Biochemist: The target is an anti-sigma factor antagonist from Acidimicrobiales.

Target sequence: MSDELSRPALLDVTVDRGATSTTILLAGDLDPATAPTLAAAIDEVVADPTVDALVLDLAGLAFVDSSGLRAFVTAREALADRGTGLVLRNPSPNTRRLLDITGLGEIIAVE

Starting nanobody, numbered sequentially along the chain: DVQLQASGGGSVQAGGSLRLSCVASQNIGLLWQMGWYRQVPGSQRERVALIHGDKIKYAGSVEGRFTISRDNAKNSIYLQMNNLKPEDSAVYYCRAIGRRLYWGQGTQVTVSS

Co-folded model of the target and the binder:
Amino acid sequence: MSDELSRPALLDVTVDRGATSTTILLAGDLDPATAPTLAAAIDEVVADPTVDALVLDLAGLAFVDSSGLRAFVTAREALADRGTGLVLRNPSPNTRRLLDITGLGEIIAVE
Amino acid sequence: DVQLQASGGGSVQAGGSLRLSCVASQNIGLLWQMGWYRQVPGSQRERVALIHGDKIKYAGSVEGRFTISRDNAKNSIYLQMNNLKPEDSAVYYCRAIGRRLYWGQGTQVTVSS
Repeated sequence: MSDELSRPALLDVTVDRGATSTTILLAGDLDPATAPTLAAAIDEVVADPTVDALVLDLAGLAFVDSSGLRAFVTAREALADRGTGLVLRNPSPNTRRLLDITGLGEIIAVE
Repeated sequence: DVQLQASGGGSVQAGGSLRLSCVASQNIGLLWQMGWYRQVPGSQRERVALIHGDKIKYAGSVEGRFTISRDNAKNSIYLQMNNLKPEDSAVYYCRAIGRRLYWGQGTQVTVSS
């Protein structure tokens, strides 16, 4: 009866592949319901062994909570295991503050 | 913030060796991804070698001939290039991913047949 496929996505991901890095542009909310969507997108991108660095563009993130921040840590750990760099780009002021409070800006590149 | 200075390029005959150095202007972190890329006119930059923690990657065309290393006490990475070929001629750039993504200025390598 319910048509779950007709609902709008809460997190959209768009991939832009470059020569020295690949960017995932995020739009929407990053929370417990959508963190798996991000994880799947990352896995798909880094299945290509030529991806040397992954940029997560956060300009379109309307919301991120502690589960979203854990997703960034999980991504960093998985990417380090593959030798792939991680950069967080364009965090909102609120997201920047959360990264600062948690100390993640000391261990993940943020620009 | 951080400046990367690449040096060690030059001209060499095929079969020769060169050692490139990249020195950071500030301390580099133990887990920074560091690496070398190269570019010939008209092409995109391509990966030569990367080091990230204990993980090292090489382009297939240089594996077995080139060795990347890092010396965090000297804020440096190196690229030892042996058995050089004319197709290794390029501008070589170092890159770091640390608190931000940083690119160094290039150093020219020219290999004569």

Structural biologist: All structures and outcomes here are computed predictions of the interface, not measurements.

Biochemist: What happens when the binder's Gly98 goes to Lys?

Structural biologist: This CDR3 glycine only grazes the target's Ile108 and Ala109. The variant scores far below the starting design, our initial reference. No reliable binding pose emerges, perhaps because the loop needs glycine's flexibility or small size.

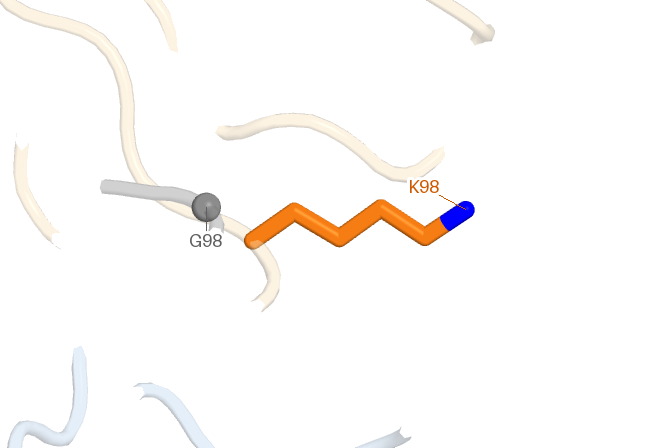
Gly98 to Lys, with no target residue near enough to draw; close-ups show old side chains in gray, new ones in orange and target residues in blue. In every panel, a dashed line is a polar contact in that particular model; a bond that most other predictions lack is treated as absent in the text.

Biochemist: And the binder's Arg99 to Phe?

Structural biologist: Arg99, also in CDR3, makes a backbone-to-backbone hydrogen bond with the target's Val110. Predicted affinity increases, so this becomes the reference. That bond persists, and the binder's His52 gains one to the backbone of target Gly83. The ring makes no steady contact itself, so its effect may be indirect.

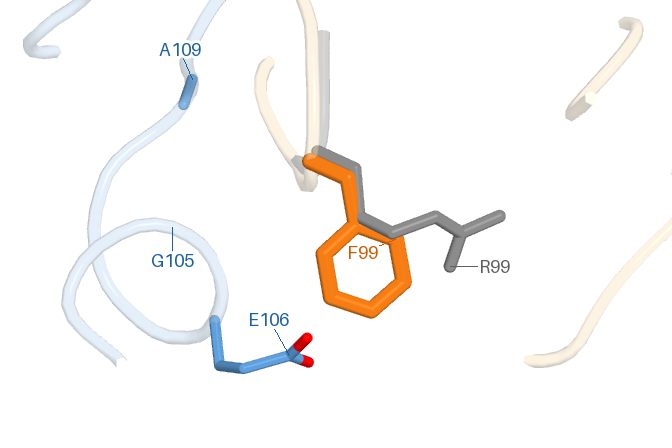
Arg99 to Phe, beside target Gly105, Glu106 and Ala109.

Biochemist: What about Gly53 to Asn in the binder, together with Phe99 to Arg?

Structural biologist: Gly53, in CDR2, has no steady target contact, while Phe99 bonds to target Val110. The pair is predicted to be strongly deleterious. Asn53 just brushes target Ala80, Arg99 keeps the backbone bond, and binder His52 loses its new one. Undoing the earlier gain probably costs something, and Asn53 may add to that.

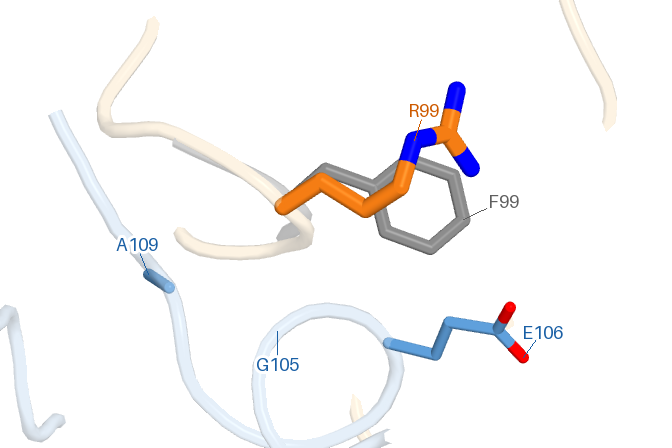
Phe99 to Arg, beside target Gly105, Glu106 and Ala109.

Biochemist: How does the binder's Arg95 to Asn fare?

Structural biologist: This CDR3 arginine hydrogen-bonds to the backbone of target Thr20. Predicted affinity decreases sharply, and the model cannot place the binder with confidence. Asparagine can donate hydrogen bonds too, but probably lacks the reach.

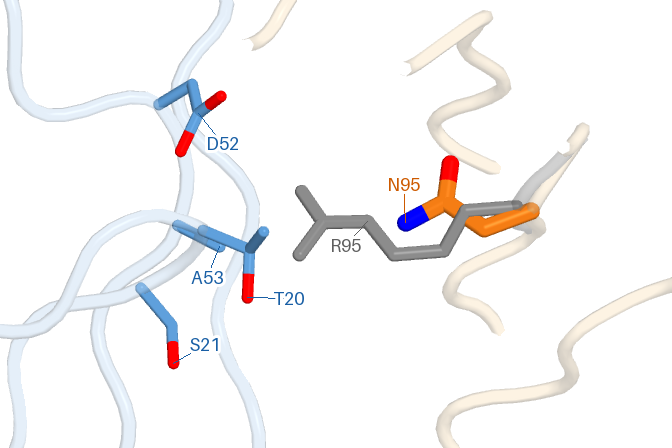
Arg95 to Asn, laid onto the earlier pose, near target Thr20, Asp52 and Ala53.

Biochemist: What does Ile97 to Pro do in the binder's CDR3?

Structural biologist: Ile97 rests against Gly85 and Val87 in a target strand. The variant scores far below the reference. Proline touches only Gly85, and the binder shifts: its Trp32 meets target Arg76 and Ile107, while its Gln33 loses hydrogen bonds to target Asp52 and Gly83. Proline likely both removes hydrophobic contact and distorts the loop.

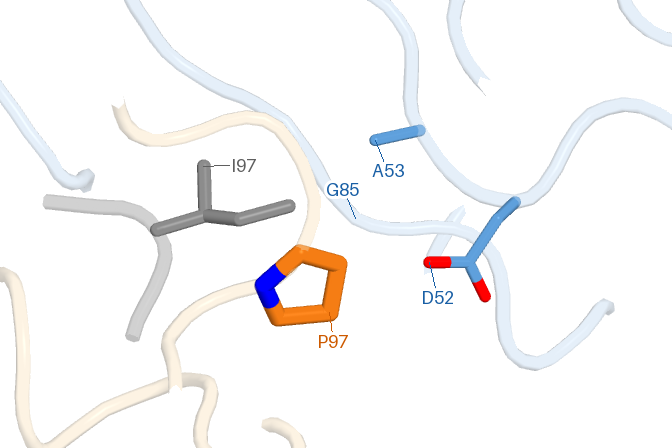
Ile97 to Pro, with the old binder laid onto the new pose, near target Asp52, Ala53 and Gly85.

Biochemist: Take the binder's Gly98 to Val along with Arg100 to His.

Structural biologist: In CDR3, Gly98 skims target Ala109 and Arg100 lies against target Glu111. Together the mutations are predicted to be highly deleterious, leaving no dependable pose. Valine may constrain the loop, and histidine gives up most of the positive charge beside a glutamate, but their effects cannot be separated.

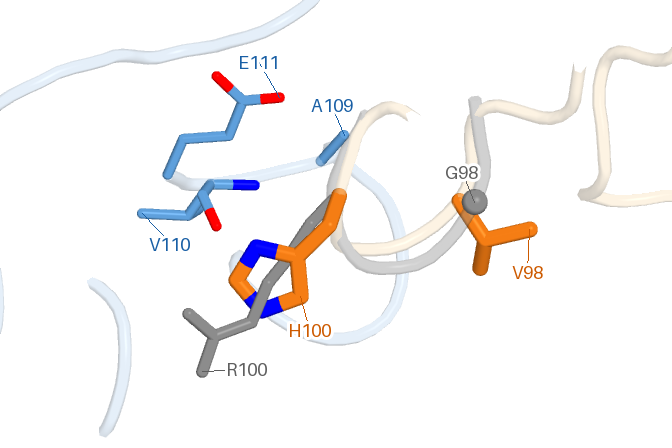
Gly98 to Val and Arg100 to His, near target Ala109, Val110 and Glu111.

Biochemist: And Leu101 to Val in the same binder loop?

Structural biologist: Leu101 contacts target Val87, and its backbone hydrogen-bonds to target Glu111. There is a large decrease in predicted affinity. Valine still touches Val87, but the Glu111 bond goes, as does the one from binder His52 to target Gly83. The shorter side chain may seat the loop less well.

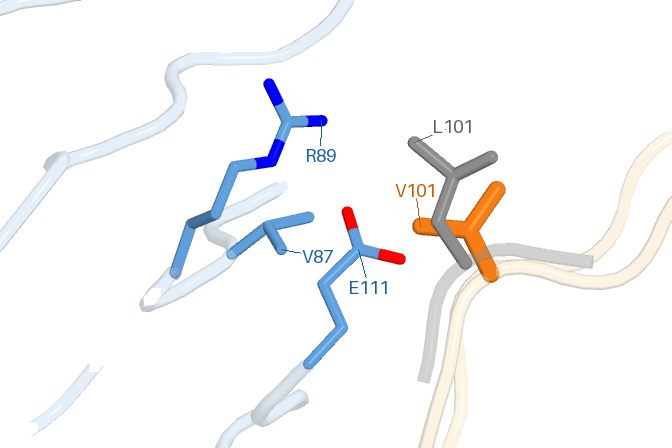
Leu101 to Val, facing target Val87, Arg89 and Glu111.

Biochemist: What about the binder's Gly98 to Lys, now with Phe99 beside it?

Structural biologist: The glycine has only faint contact with target Ala109. This variant scores far below the reference, again without a trustworthy pose. Every replacement tried here fares poorly, suggesting that glycine matters for the loop's shape more than for contact.

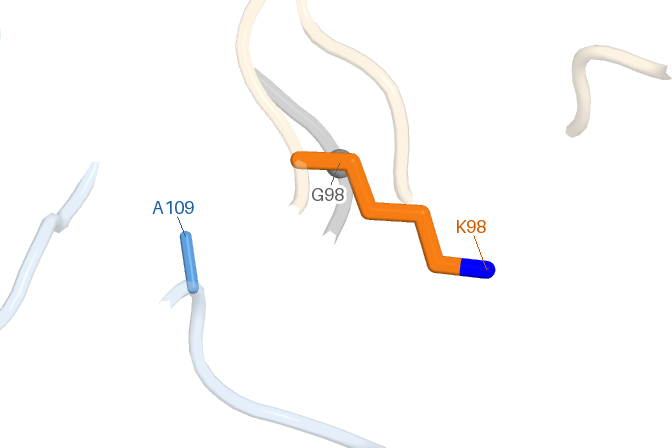
Gly98 to Lys, near target Ala109.

Biochemist: In the binder's CDR2, what comes of His52 to Tyr?

Structural biologist: His52 sits against target Ala80 and Gly83 and hydrogen-bonds to the Gly83 backbone. The mutation is predicted to be beneficial and joins Phe99 in the reference. Tyrosine loses the bond but keeps both packing contacts and adds target Thr84, while binder Lys55 gains contact with target Asp81. A larger ring probably covers this helix end and adjoining loop better.

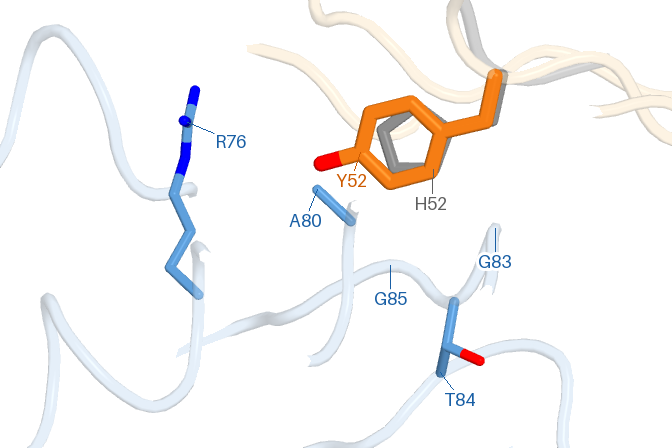
His52 to Tyr, among target Arg76, Ala80, Gly83, Thr84 and Gly85.

Biochemist: And the binder's Lys55 to Ile?

Structural biologist: This CDR2 lysine lies along target Asp81 and Gly83. Predicted affinity decreases steeply, and no convincing pose remains. A flexible, positive side chain plausibly suits the acidic Asp81 better than a branched hydrocarbon does.

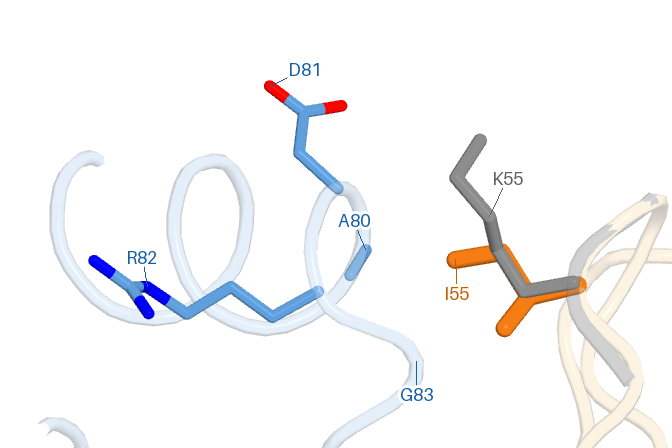
Lys55 to Ile, laid onto the earlier pose, near target Asp81, Arg82 and Gly83.

Biochemist: How about the binder's Tyr52 to Asn?

Structural biologist: Tyr52 covers target Ala80, Gly83 and Thr84. The variant scores below the reference. Asparagine reaches only Gly83, which fits the idea that this patch favors a broad side chain.

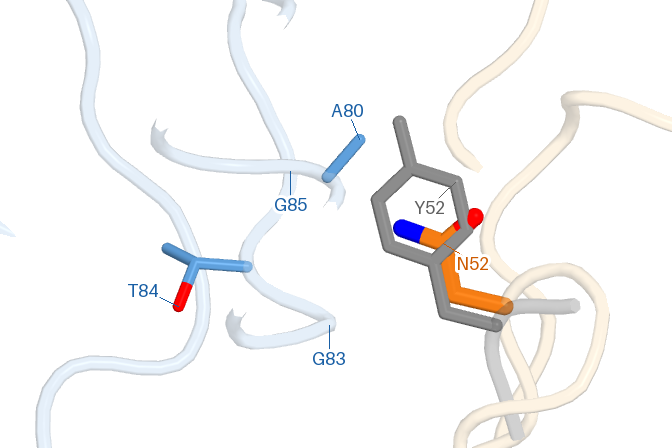
Tyr52 to Asn, near target Ala80, Gly83, Thr84 and Gly85.

Biochemist: And Tyr52 to Arg?

Structural biologist: Replacing the ring over those same three target residues is predicted to be strongly deleterious. Arginine keeps contact with Ala80 and Gly83 and hydrogen-bonds to the Thr84 backbone, but brings its charge close to target Arg76. Binder Lys55 also loses target Asp81. Repulsion likely outweighs the new bond.

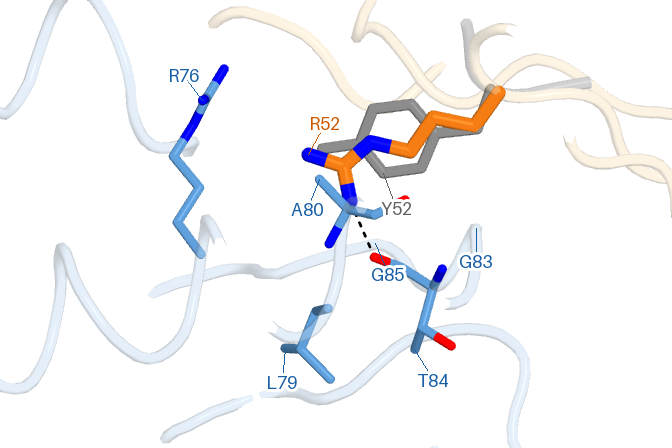
Tyr52 to Arg, near target Arg76, Ala80, Gly83 and Thr84.

Biochemist: What happens with Leu50 to Ser and Leu101 to Ile together in the binder?

Structural biologist: Leu50, in CDR2, touches target Asp52; Leu101 contacts target Val87 and bonds to Glu111. This variant scores above the reference and replaces it. Serine still touches Asp52, and isoleucine keeps leucine's interactions while also packing against Glu111. Binder Gln33 and Tyr52 reach target Gly85, and binder Arg47 bonds to the backbone of target Thr50, though Gln33 loses its bond to Gly83 and binder Arg100 leaves Glu111. The fit may be snugger, but this pair alone cannot show which mutation helps.

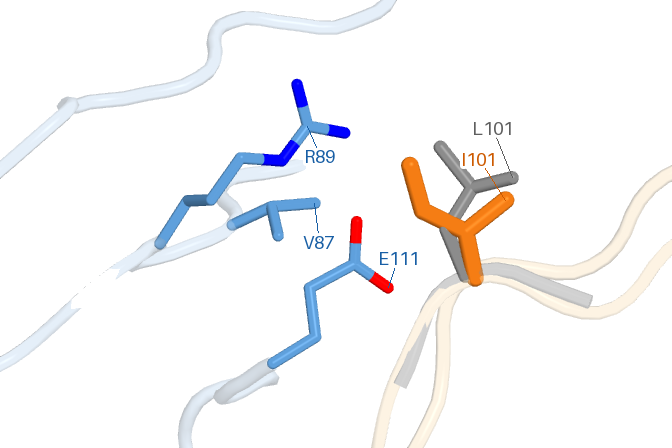
Leu101 to Ile, facing target Val87, Arg89 and Glu111.

Biochemist: What about the binder's Arg95 to Asp?

Structural biologist: Arg95 now forms a salt bridge with target Asp52 besides its bond to Thr20. Predicted affinity decreases greatly, with no credible pose. Aspartate would put a negative charge near Asp52. Since neutral asparagine also fares badly, both length and positive charge probably matter.

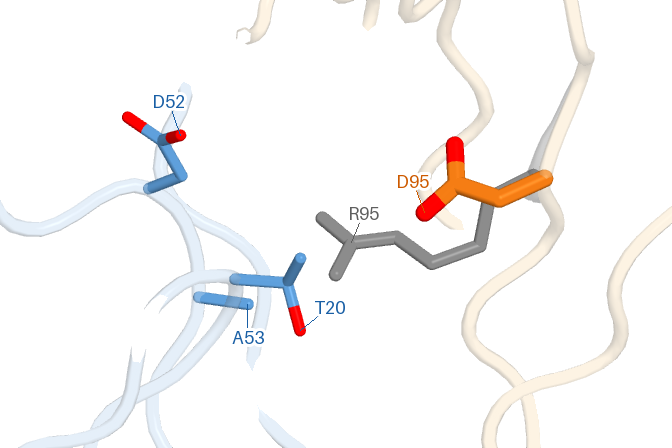
Arg95 to Asp, near target Thr20, Asp52 and Ala53.

Biochemist: And the binder's Ser50 to Leu, keeping Ile101?

Structural biologist: Ser50 sits against target Asp52. The reversal is predicted to be deleterious. Leucine touches Asp52 too, and binder Gln33 regains its bond to target Gly83, but both Gly85 contacts and the bond to target Thr50 disappear. This isolates a contribution from serine, whose small, polar side chain likely lets its neighbors settle around the aspartate.

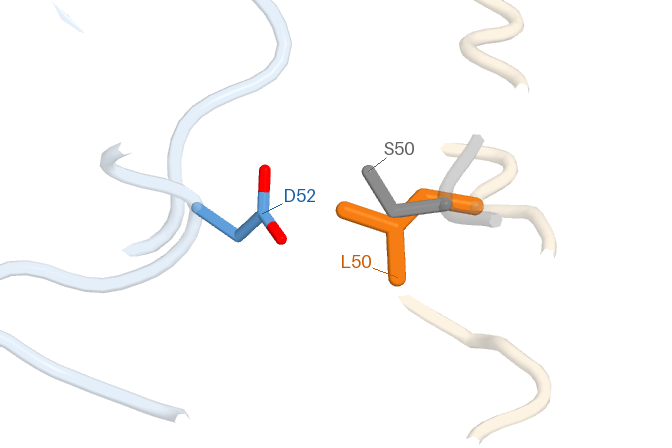
Ser50 to Leu, beside target Asp52.

Biochemist: How does the binder's Phe99 to Ser compare?

Structural biologist: Phe99 pairs its backbone with that of target Val110. The variant scores below the reference. Serine preserves that bond and binder Arg100 returns to target Glu111, while binder Arg47 loses its bond to target Thr50. The local contacts do not explain the preference for phenylalanine.

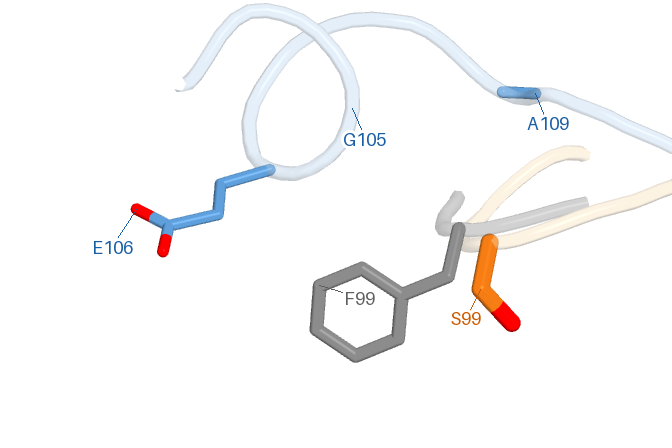
Phe99 to Ser, beside target Gly105, Glu106 and Ala109.

Biochemist: What about Lys57 to Ile combined with Phe99 to Arg in the binder?

Structural biologist: Lys57, in CDR2, hydrogen-bonds to target Thr84 and the backbones of Pro49, Val51 and Arg82, and touches Gly83. Phe99 has its bond to target Val110. A large decrease in affinity is predicted. Ile57 merely touches Arg82, and the binder shifts. Arg99 gains a salt bridge with target Glu106, but binder Gln33 and Tyr37 lose contacts with target Asp52 and Thr20, respectively. Losing lysine's bonds is a plausible cause, though neither mutation is isolated here.

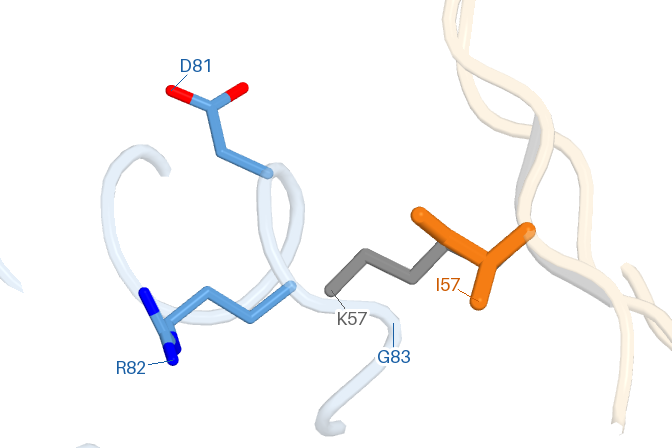
Lys57 to Ile, with the old binder laid onto the new pose, near target Asp81, Arg82 and Gly83.

Biochemist: Which design is best overall?

Structural biologist: The one carrying Leu50 to Ser, His52 to Tyr, Arg99 to Phe and Leu101 to Ile. It scores far above the start, with a confidently predicted interface.

Its sequence: DVQLQASGGGSVQAGGSLRLSCVASQNIGLLWQMGWYRQVPGSQRERVASIYGDKIKYAGSVEGRFTISRDNAKNSIYLQMNNLKPEDSAVYYCRAIGFRIYWGQGTQVTVSS

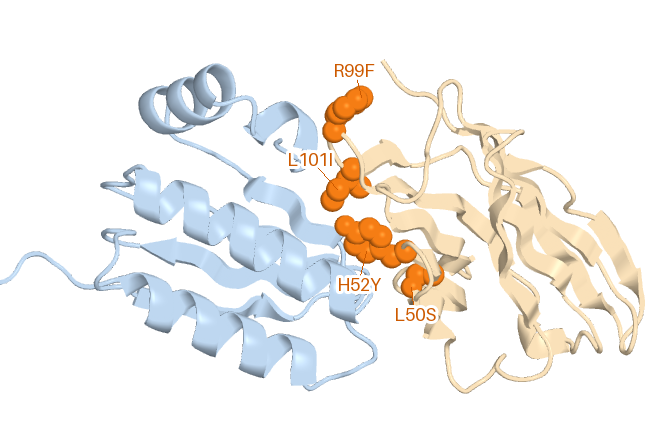
The final complex, with the target pale blue, the binder pale orange and side chains that differ from the start as orange spheres.

Biochemist: So what does this target want from a binder?

Structural biologist: The predictions favor polar and positive partners around the target's Asp52 and Thr20: the binder's long Arg95 and small Ser50, alongside Gln33, Tyr37 and Arg47, which are never varied. Over the target's stretch from Ala80 to Gly85, they favor a broad, neutral ring at binder position 52 and lysine at 55, and probably at 57.

In CDR3, they favor hydrophobic Ile97 and either Ile or Leu at 101 against target Val87, glycine at 98 and phenylalanine at 99, with backbone hydrogen bonds to target Val110 and Glu111.

They argue against a positive charge at binder position 52 near target Arg76, a short or acidic residue at 95, proline at 97, added bulk at 98, valine at 101 and trading the CDR2 lysines for isoleucine.